The target was the nascent polypeptide-associated complex protein from Picrophilus torridus.

Target sequence: MNPREIRRMMAQMGIKSTEMSDVKQVIFKGKDKDYIIDNASVTMIEAQGQKTFQVLGNLREVKKEVEQYSEDDIKLVMEQAKVTREKAIEALKAANGEPAQAILNLTS

Starting nanobody, numbered sequentially along the chain: QLQLVETGGGLVKPGGSLRLSCVVSGFLIFNYAMAWVRQAPGKELEWVSSIISFLGATYYEDSVKGRFTISTDNAKNTLYLQMSSLKPEDTAVYYCARINLDPDAPGDDIDHWGQGTQVTVSS

Backbone model:
């Protein structure tokens, strides 16, 4: 099979490769840190109904603060004090994880 | 950036052997169909051999069957062409090539080429 014949066969089998040239950055969002690839070269491979991605570039890590509070507590502070998620987490941190105290601190 | 770099060409006597190498960066050869294509002086490009590593499939132009072997080393991301029983008509620049599997991209059946390596078969 010459290249033209192979290209045709691959298309019939649903095997294709797409260069995602408009993607410049890839971020893998981790639990404790993010993995960031700047100036990324990304190729998407489709086969058998699955998509896989090849990402090439320089990897860097960005640590993030681990949240130690339940989602229910965060939502309670957001709703009762009418604040954003980020502000609710800051208030919970200052109140040693106590949502009632966090709400009081934000509303007094 | 994508790079295909051929090495292993040279001068060899008829009946001799050479192994061409193509070191690839910027993509994994296992995920693609790869080819060797050659151009003799004053002639058009001629397809020589193709390999689809993830299918375990190899293909050869009739005049090289039984004499040439295409293979890959996926750990080194390297494509090979083992050439045996070389003839003067095998004299050409040999190119490593990636077959275009993007159905939406306009263009040729080959989307990336190496710079080529000269093979000269002469007494």

All the structures and binding effects below were predicted by computation, and none was measured.

## Variant 1

The first variant combined p.Ile52Val/p.Ser53Pro/p.Gly107Asp/p.Asp108Glu. In CDR2, Ile52 lay against target Ile6 and Met10, while Ser53 had no consistent partner. In CDR3, Gly107 and Asp108 grazed target Arg7.

Of the two, the starting design and this variant, neither was predicted to bind better, so the start remained the current lead. Val52 kept the same partners and Glu108 made a backbone hydrogen bond to Arg7, with no evident net benefit.

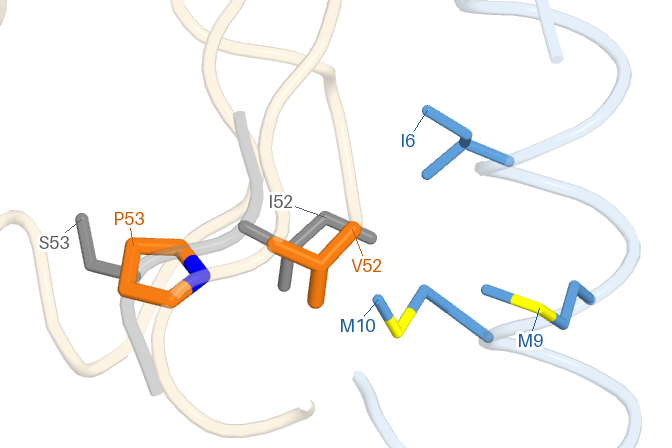
The p.Ile52Val/p.Ser53Pro swaps, with old side chains gray, new ones orange, and target Ile6, Met9 and Met10 blue. Throughout, dashed lines are the polar contacts of just the one model drawn; only those that persist from model to model count as bonds in the text.

## Variant 2

The swap p.Ala105Asp changed a CDR3 residue that only brushed target Arg7.

The short version: likely no change in predicted binding. Asp105 made a backbone hydrogen bond to Arg7 but no salt bridge, so its charge probably added little.

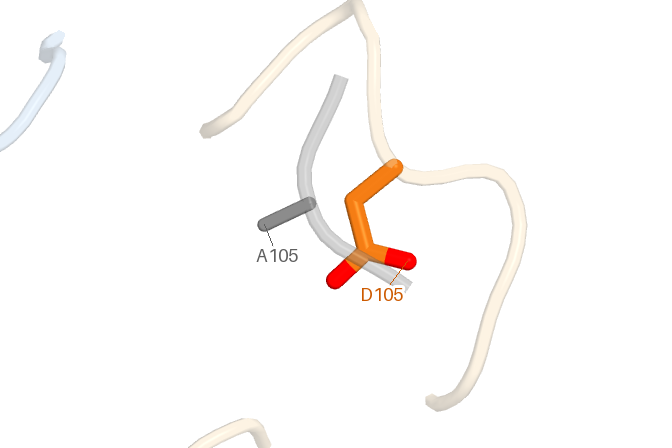
The p.Ala105Asp swap, with no target residue near enough to draw.

## Variant 3

Next, p.Asp109Glu lengthened a CDR3 acid that touched target Pro3 and Arg4 and formed salt bridges with Arg4 and Arg7.

Predicted affinity probably stayed level with the current lead. The variant could not be placed reliably on the target, so the fate of those salt bridges was unknown.

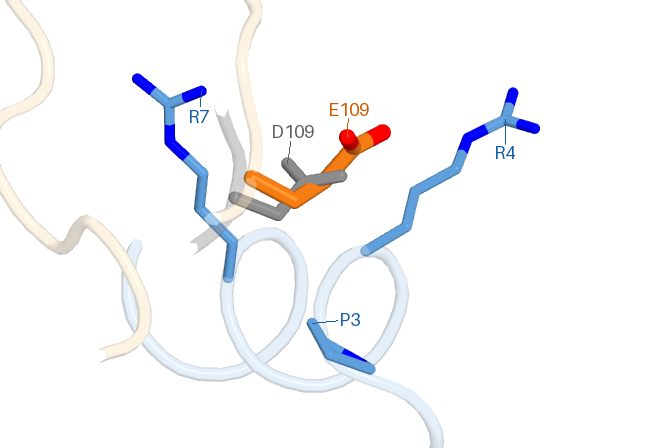
The p.Asp109Glu swap with target Pro3, Arg4 and Arg7.

## Variant 4

In CDR1, p.Tyr32Gln replaced a tyrosine that hydrogen-bonded to target Ser17 and rested against Ser17 and Thr43, both in strands.

Of the two, the variant was predicted to be the far better binder, and it became the current lead. Gln32 kept the hydrogen bond but gave up the ring's packing, while binder Leu2 and Arg98 settled against target Glu19. A slimmer, flexible polar side chain may have let the nanobody sit more comfortably on these strands.

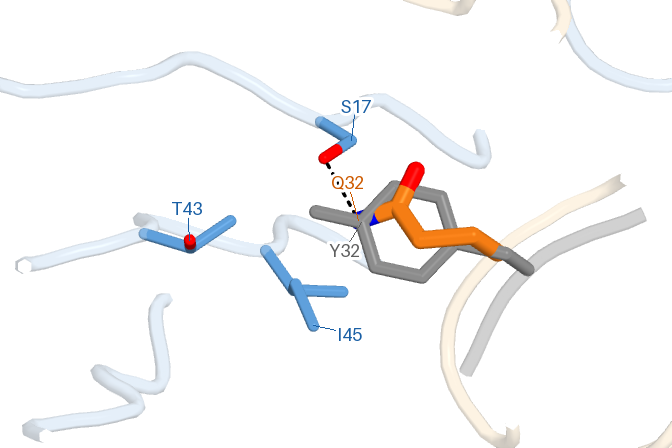
The p.Tyr32Gln swap with target Ser17, Thr43 and Ile45.

## Variant 5

Here p.Ile52Val came alone, trimming the CDR2 side chain that touched Ile6 and Met10 on the target's helix.

In short, modelled binding was likely unchanged. Valine reached both residues, suggesting that a slightly smaller hydrophobic group was enough.

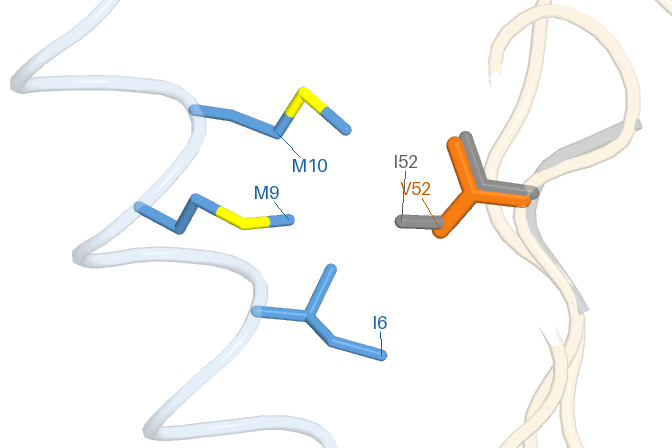
The p.Ile52Val swap with target Ile6, Met9 and Met10.

## Variant 6

The swap p.Ile99Val shortened a CDR3 residue nestled against target Pro3 and Ile6.

Computed affinity probably matched that of the current lead. Val99 retained both partners, so the missing methyl group seemed dispensable.

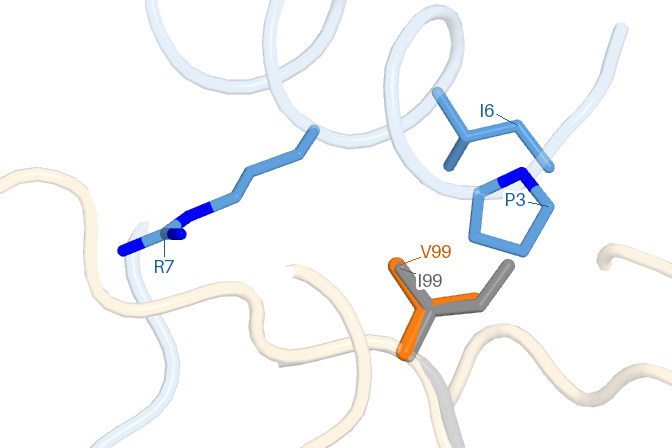
The p.Ile99Val swap with target Pro3, Ile6 and Arg7.

## Variant 7

Also in CDR3, p.Leu101His replaced a leucine that leaned on target Met10 and Ser17 and hydrogen-bonded to Ser17, backbone to backbone.

Between the two, the current lead was the better predicted binder. His101 touched Met10, Lys16 and Ser17, but the backbone pairing was gone. The more polar ring probably suited methionine less well and shifted the loop out of line with the target strand.

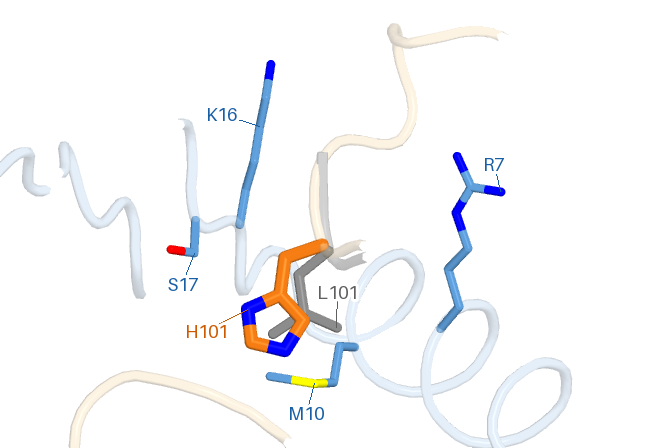
The p.Leu101His swap with target Arg7, Met10, Lys16 and Ser17.

## Variant 8

The swap p.Leu28Phe enlarged a CDR1 residue that lay on target Gln54 and Leu56, with a backbone hydrogen bond to Gln54.

The brief prediction: likely no change in binding. Phe28 preserved these contacts, so the site apparently had room for a ring without rewarding it.

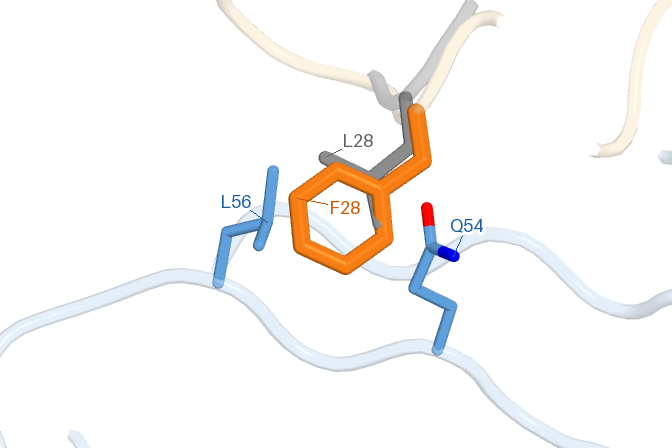
The p.Leu28Phe swap with target Gln54 and Leu56.

## Variant 9

This variant carried p.Asn31Leu/p.Ser50Tyr/p.Phe54Leu/p.Gly107Glu. Asn31 in CDR1 touched target Ile45. In CDR2, Ser50 hydrogen-bonded to the backbone of target Met1, and Phe54 covered target Met10 and Ile15. Gly107 in CDR3 had a backbone hydrogen bond to target Arg7.

Predicted affinity probably sank far below the current lead. No reliable binding arrangement emerged to explain why. A tyrosine at position 50 might have crowded Met1, but no swap could be singled out.

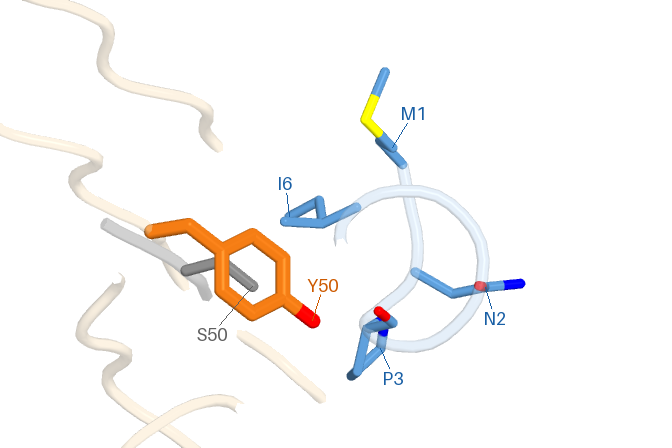
The p.Ser50Tyr swap with target Met1, Asn2, Pro3 and Ile6.

## Variant 10

On its own, p.Gly107Asp put an acid in place of the CDR3 glycine whose backbone bonded to target Arg7.

Neither the current lead nor the variant was expected to bind better. Asp107 only skimmed Arg7, while binder Pro106 picked up a backbone hydrogen bond to it, perhaps an even trade.

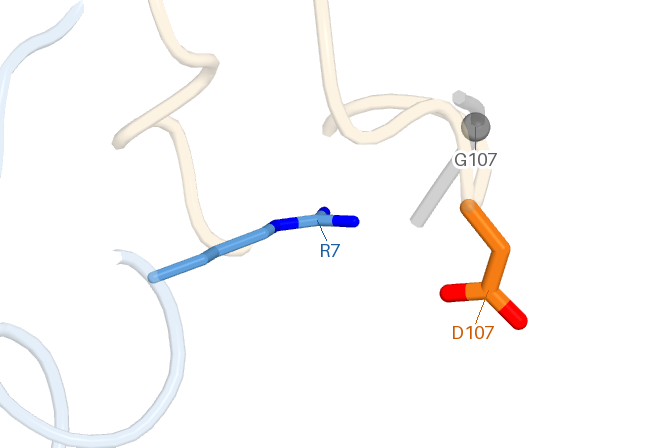
The p.Gly107Asp swap with target Arg7.

## Variant 11

Next came p.Phe30Tyr/p.Ser53Pro/p.Ile99Val/p.Gly107Asp. Phe30 in CDR1 and Ser53 in CDR2 had no lasting target contacts. In CDR3, Ile99 touched target Pro3 and Ile6, and Gly107 had its backbone bond to target Arg7.

The short version: likely better predicted binding, and all four swaps were carried into the current lead. Val99 reached Arg7 as well as its old partners, Asp107 merely grazed Arg7, and Tyr30 and Pro53 still had no regular partners.

The swaps at 99 and 107 had each been neutral alone. An effect of Tyr30 or Pro53 on loop shape was possible, as was a joint effect, but the contacts did not settle it.

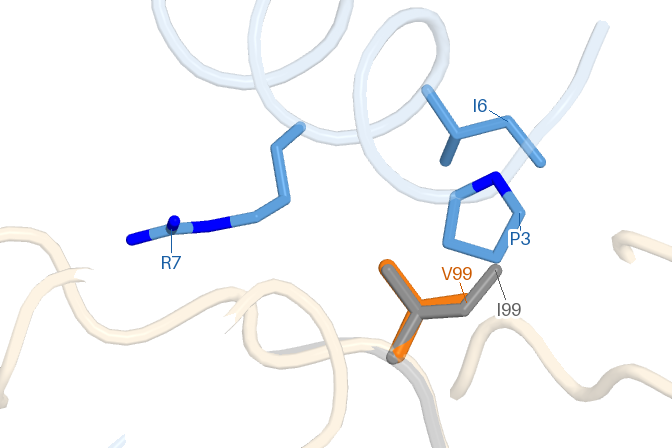
The p.Ile99Val swap with target Pro3, Ile6 and Arg7.

## Variant 12

The reversal p.Val99Ile restored isoleucine where the CDR3 valine touched target Pro3, Ile6 and Arg7.

Modelled affinity probably stayed level, and the current lead kept valine. Ile99 had the same partners, further evidence that valine alone did not explain the preceding gain.

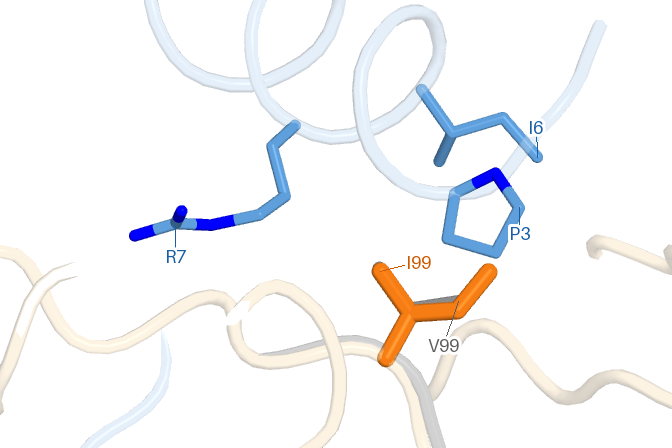
The p.Val99Ile swap with target Pro3, Ile6 and Arg7.

## Variant 13

Another reversal, p.Gln32Tyr, removed the CDR1 glutamine that hydrogen-bonded to target Ser17.

Of the two, the current lead was by far the better predicted binder. Tyr32 hydrogen-bonded to target Ser17 and Glu19 and pressed against Ser17 and Thr43. Elsewhere, however, binder Leu2 left target Glu19, binder Phe54 left target Ile15, and binder Asp102 lost its backbone pairing with Ser17. The ring seemed to gain local contacts at the expense of the wider fit.

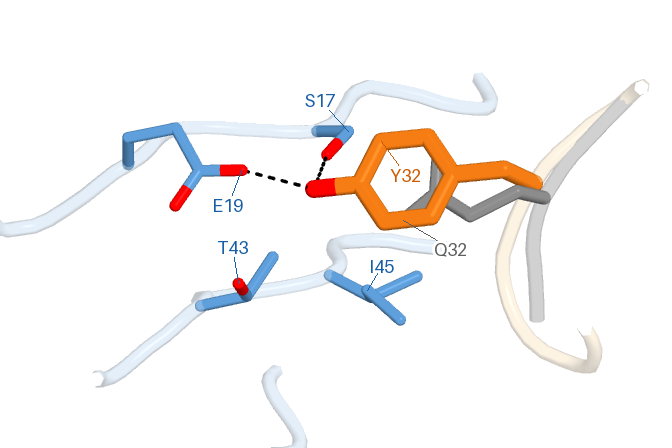
The p.Gln32Tyr swap with target Ser17, Glu19, Thr43 and Ile45.

## Variant 14

This variant combined p.Tyr30Phe/p.Gln32His/p.Ala57Ser/p.Asn100Ser. Tyr30 in CDR1 and Ala57 in CDR2 had no persistent target partners. Binder Gln32 bonded to target Ser17, and Asn100 in CDR3 lay against target Arg7 with a backbone hydrogen bond to it.

In brief, computed binding was likely far worse. Ser100 kept the Arg7 contacts and Phe30 and Ser57 stayed unengaged, but His32 only brushed target Ser17, Thr43 and Gln54. Binder Leu2, Phe54 and Asp102 lost the same contacts as with Tyr32. That made a ring at position 32 the main suspect, although the swap was not isolated.

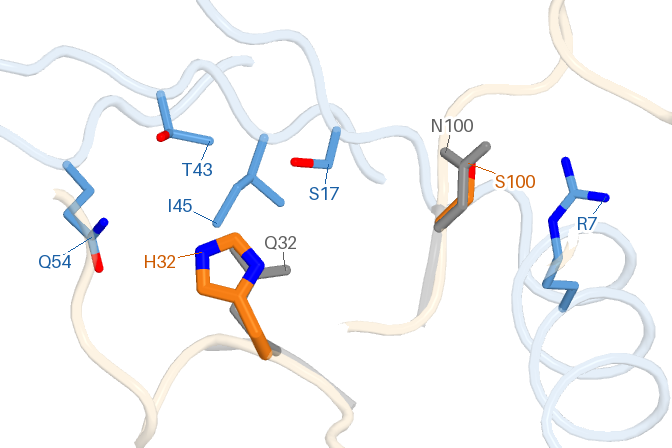
The p.Gln32His/p.Asn100Ser swaps with target Arg7, Ser17, Thr43, Ile45 and Gln54.

## Variant 15

The swap p.Asp108Glu extended a CDR3 acid that made a backbone hydrogen bond to target Arg7.

Predicted affinity probably rose slightly, and this variant became the current lead. Glu108 kept the bond, and its neighbor Asp107 gained a salt bridge with Arg7. The benefit may therefore have been indirect, through a small adjustment of the loop.

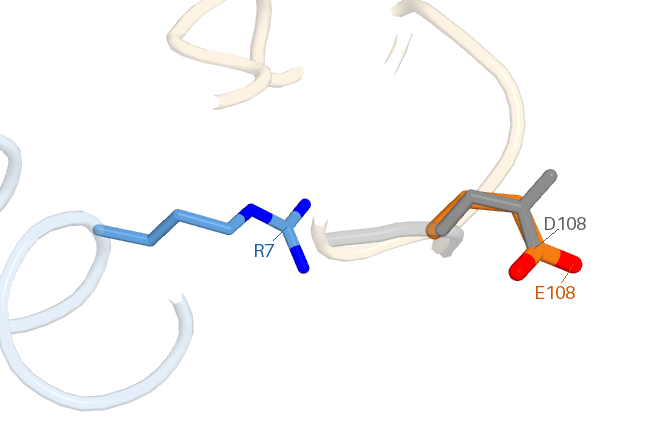
The p.Asp108Glu swap with target Arg7.

## Variant 16

Here the swaps were p.Gly26Trp/p.Ser50Lys/p.Tyr59Phe/p.Arg98Tyr. Gly26 in CDR1 skimmed target Ser41 and Leu56. In CDR2, Ser50 bonded to the backbone of target Met1, and Tyr59 rested on that methionine. Arg98 in CDR3 formed a salt bridge with target Glu19.

Between the two, the current lead was predicted to bind far better. The variant's placement was too uncertain to read contacts from. Losing the charge opposite Glu19 and adding bulk at 26 or 50 were plausible causes that could not be separated.

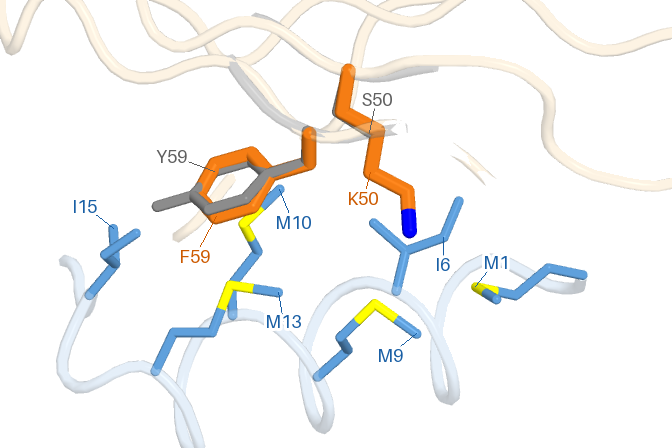
The p.Ser50Lys/p.Tyr59Phe swaps, with the old binder laid onto the new pose, beside target Met1, Ile6, Met9, Met10, Met13 and Ile15.

## What the predictions favored

The best design overall was variant 15, carrying p.Phe30Tyr/p.Tyr32Gln/p.Ser53Pro/p.Ile99Val/p.Gly107Asp/p.Asp108Glu. It was predicted to bind far better than the start, with moderate confidence in its modelled interface.

Final sequence: QLQLVETGGGLVKPGGSLRLSCVVSGFLIYNQAMAWVRQAPGKELEWVSSIIPFLGATYYEDSVKGRFTISTDNAKNTLYLQMSSLKPEDTAVYYCARVNLDPDAPDEDIDHWGQGTQVTVSS

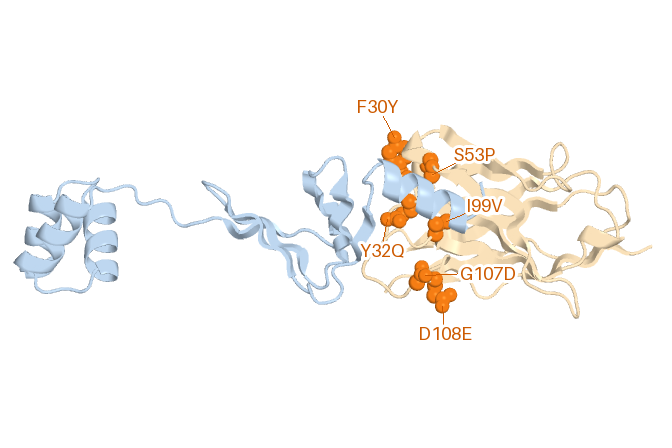
The final complex, with the target pale blue, the binder pale orange, and side chains that differ from the start as orange spheres.

Along the target's strands, the clearest preference was for glutamine at binder position 32, hydrogen-bonded to target Ser17. Leucine was favored over histidine at 101, where it joined binder Asp102 in pairing with the Ser17 backbone. Binder Arg98 supplied a positive charge opposite target Glu19, and either leucine or phenylalanine at 28 covered target Gln54 and Leu56.

The target's N-terminus and helix were met by hydrophobic side chains at binder positions 47, 52, 54, 99 and 110, with isoleucine and valine interchangeable at 52 and 99. The small binder Ser50 bonded to the backbone of target Met1. An acidic stretch at binder 107 to 109 complemented target Arg7, although simply adding an acid at 105 or 107 brought no predicted gain.

The predictions argued against tyrosine at 32 and histidine at 101. Less certainly, because these came only in combinations, they also argued against histidine at 32, large residues at 50 and the loss of Arg98. Overall, they favored side chains that preserved the fit across both helix and strands, even over ones that made more contacts of their own.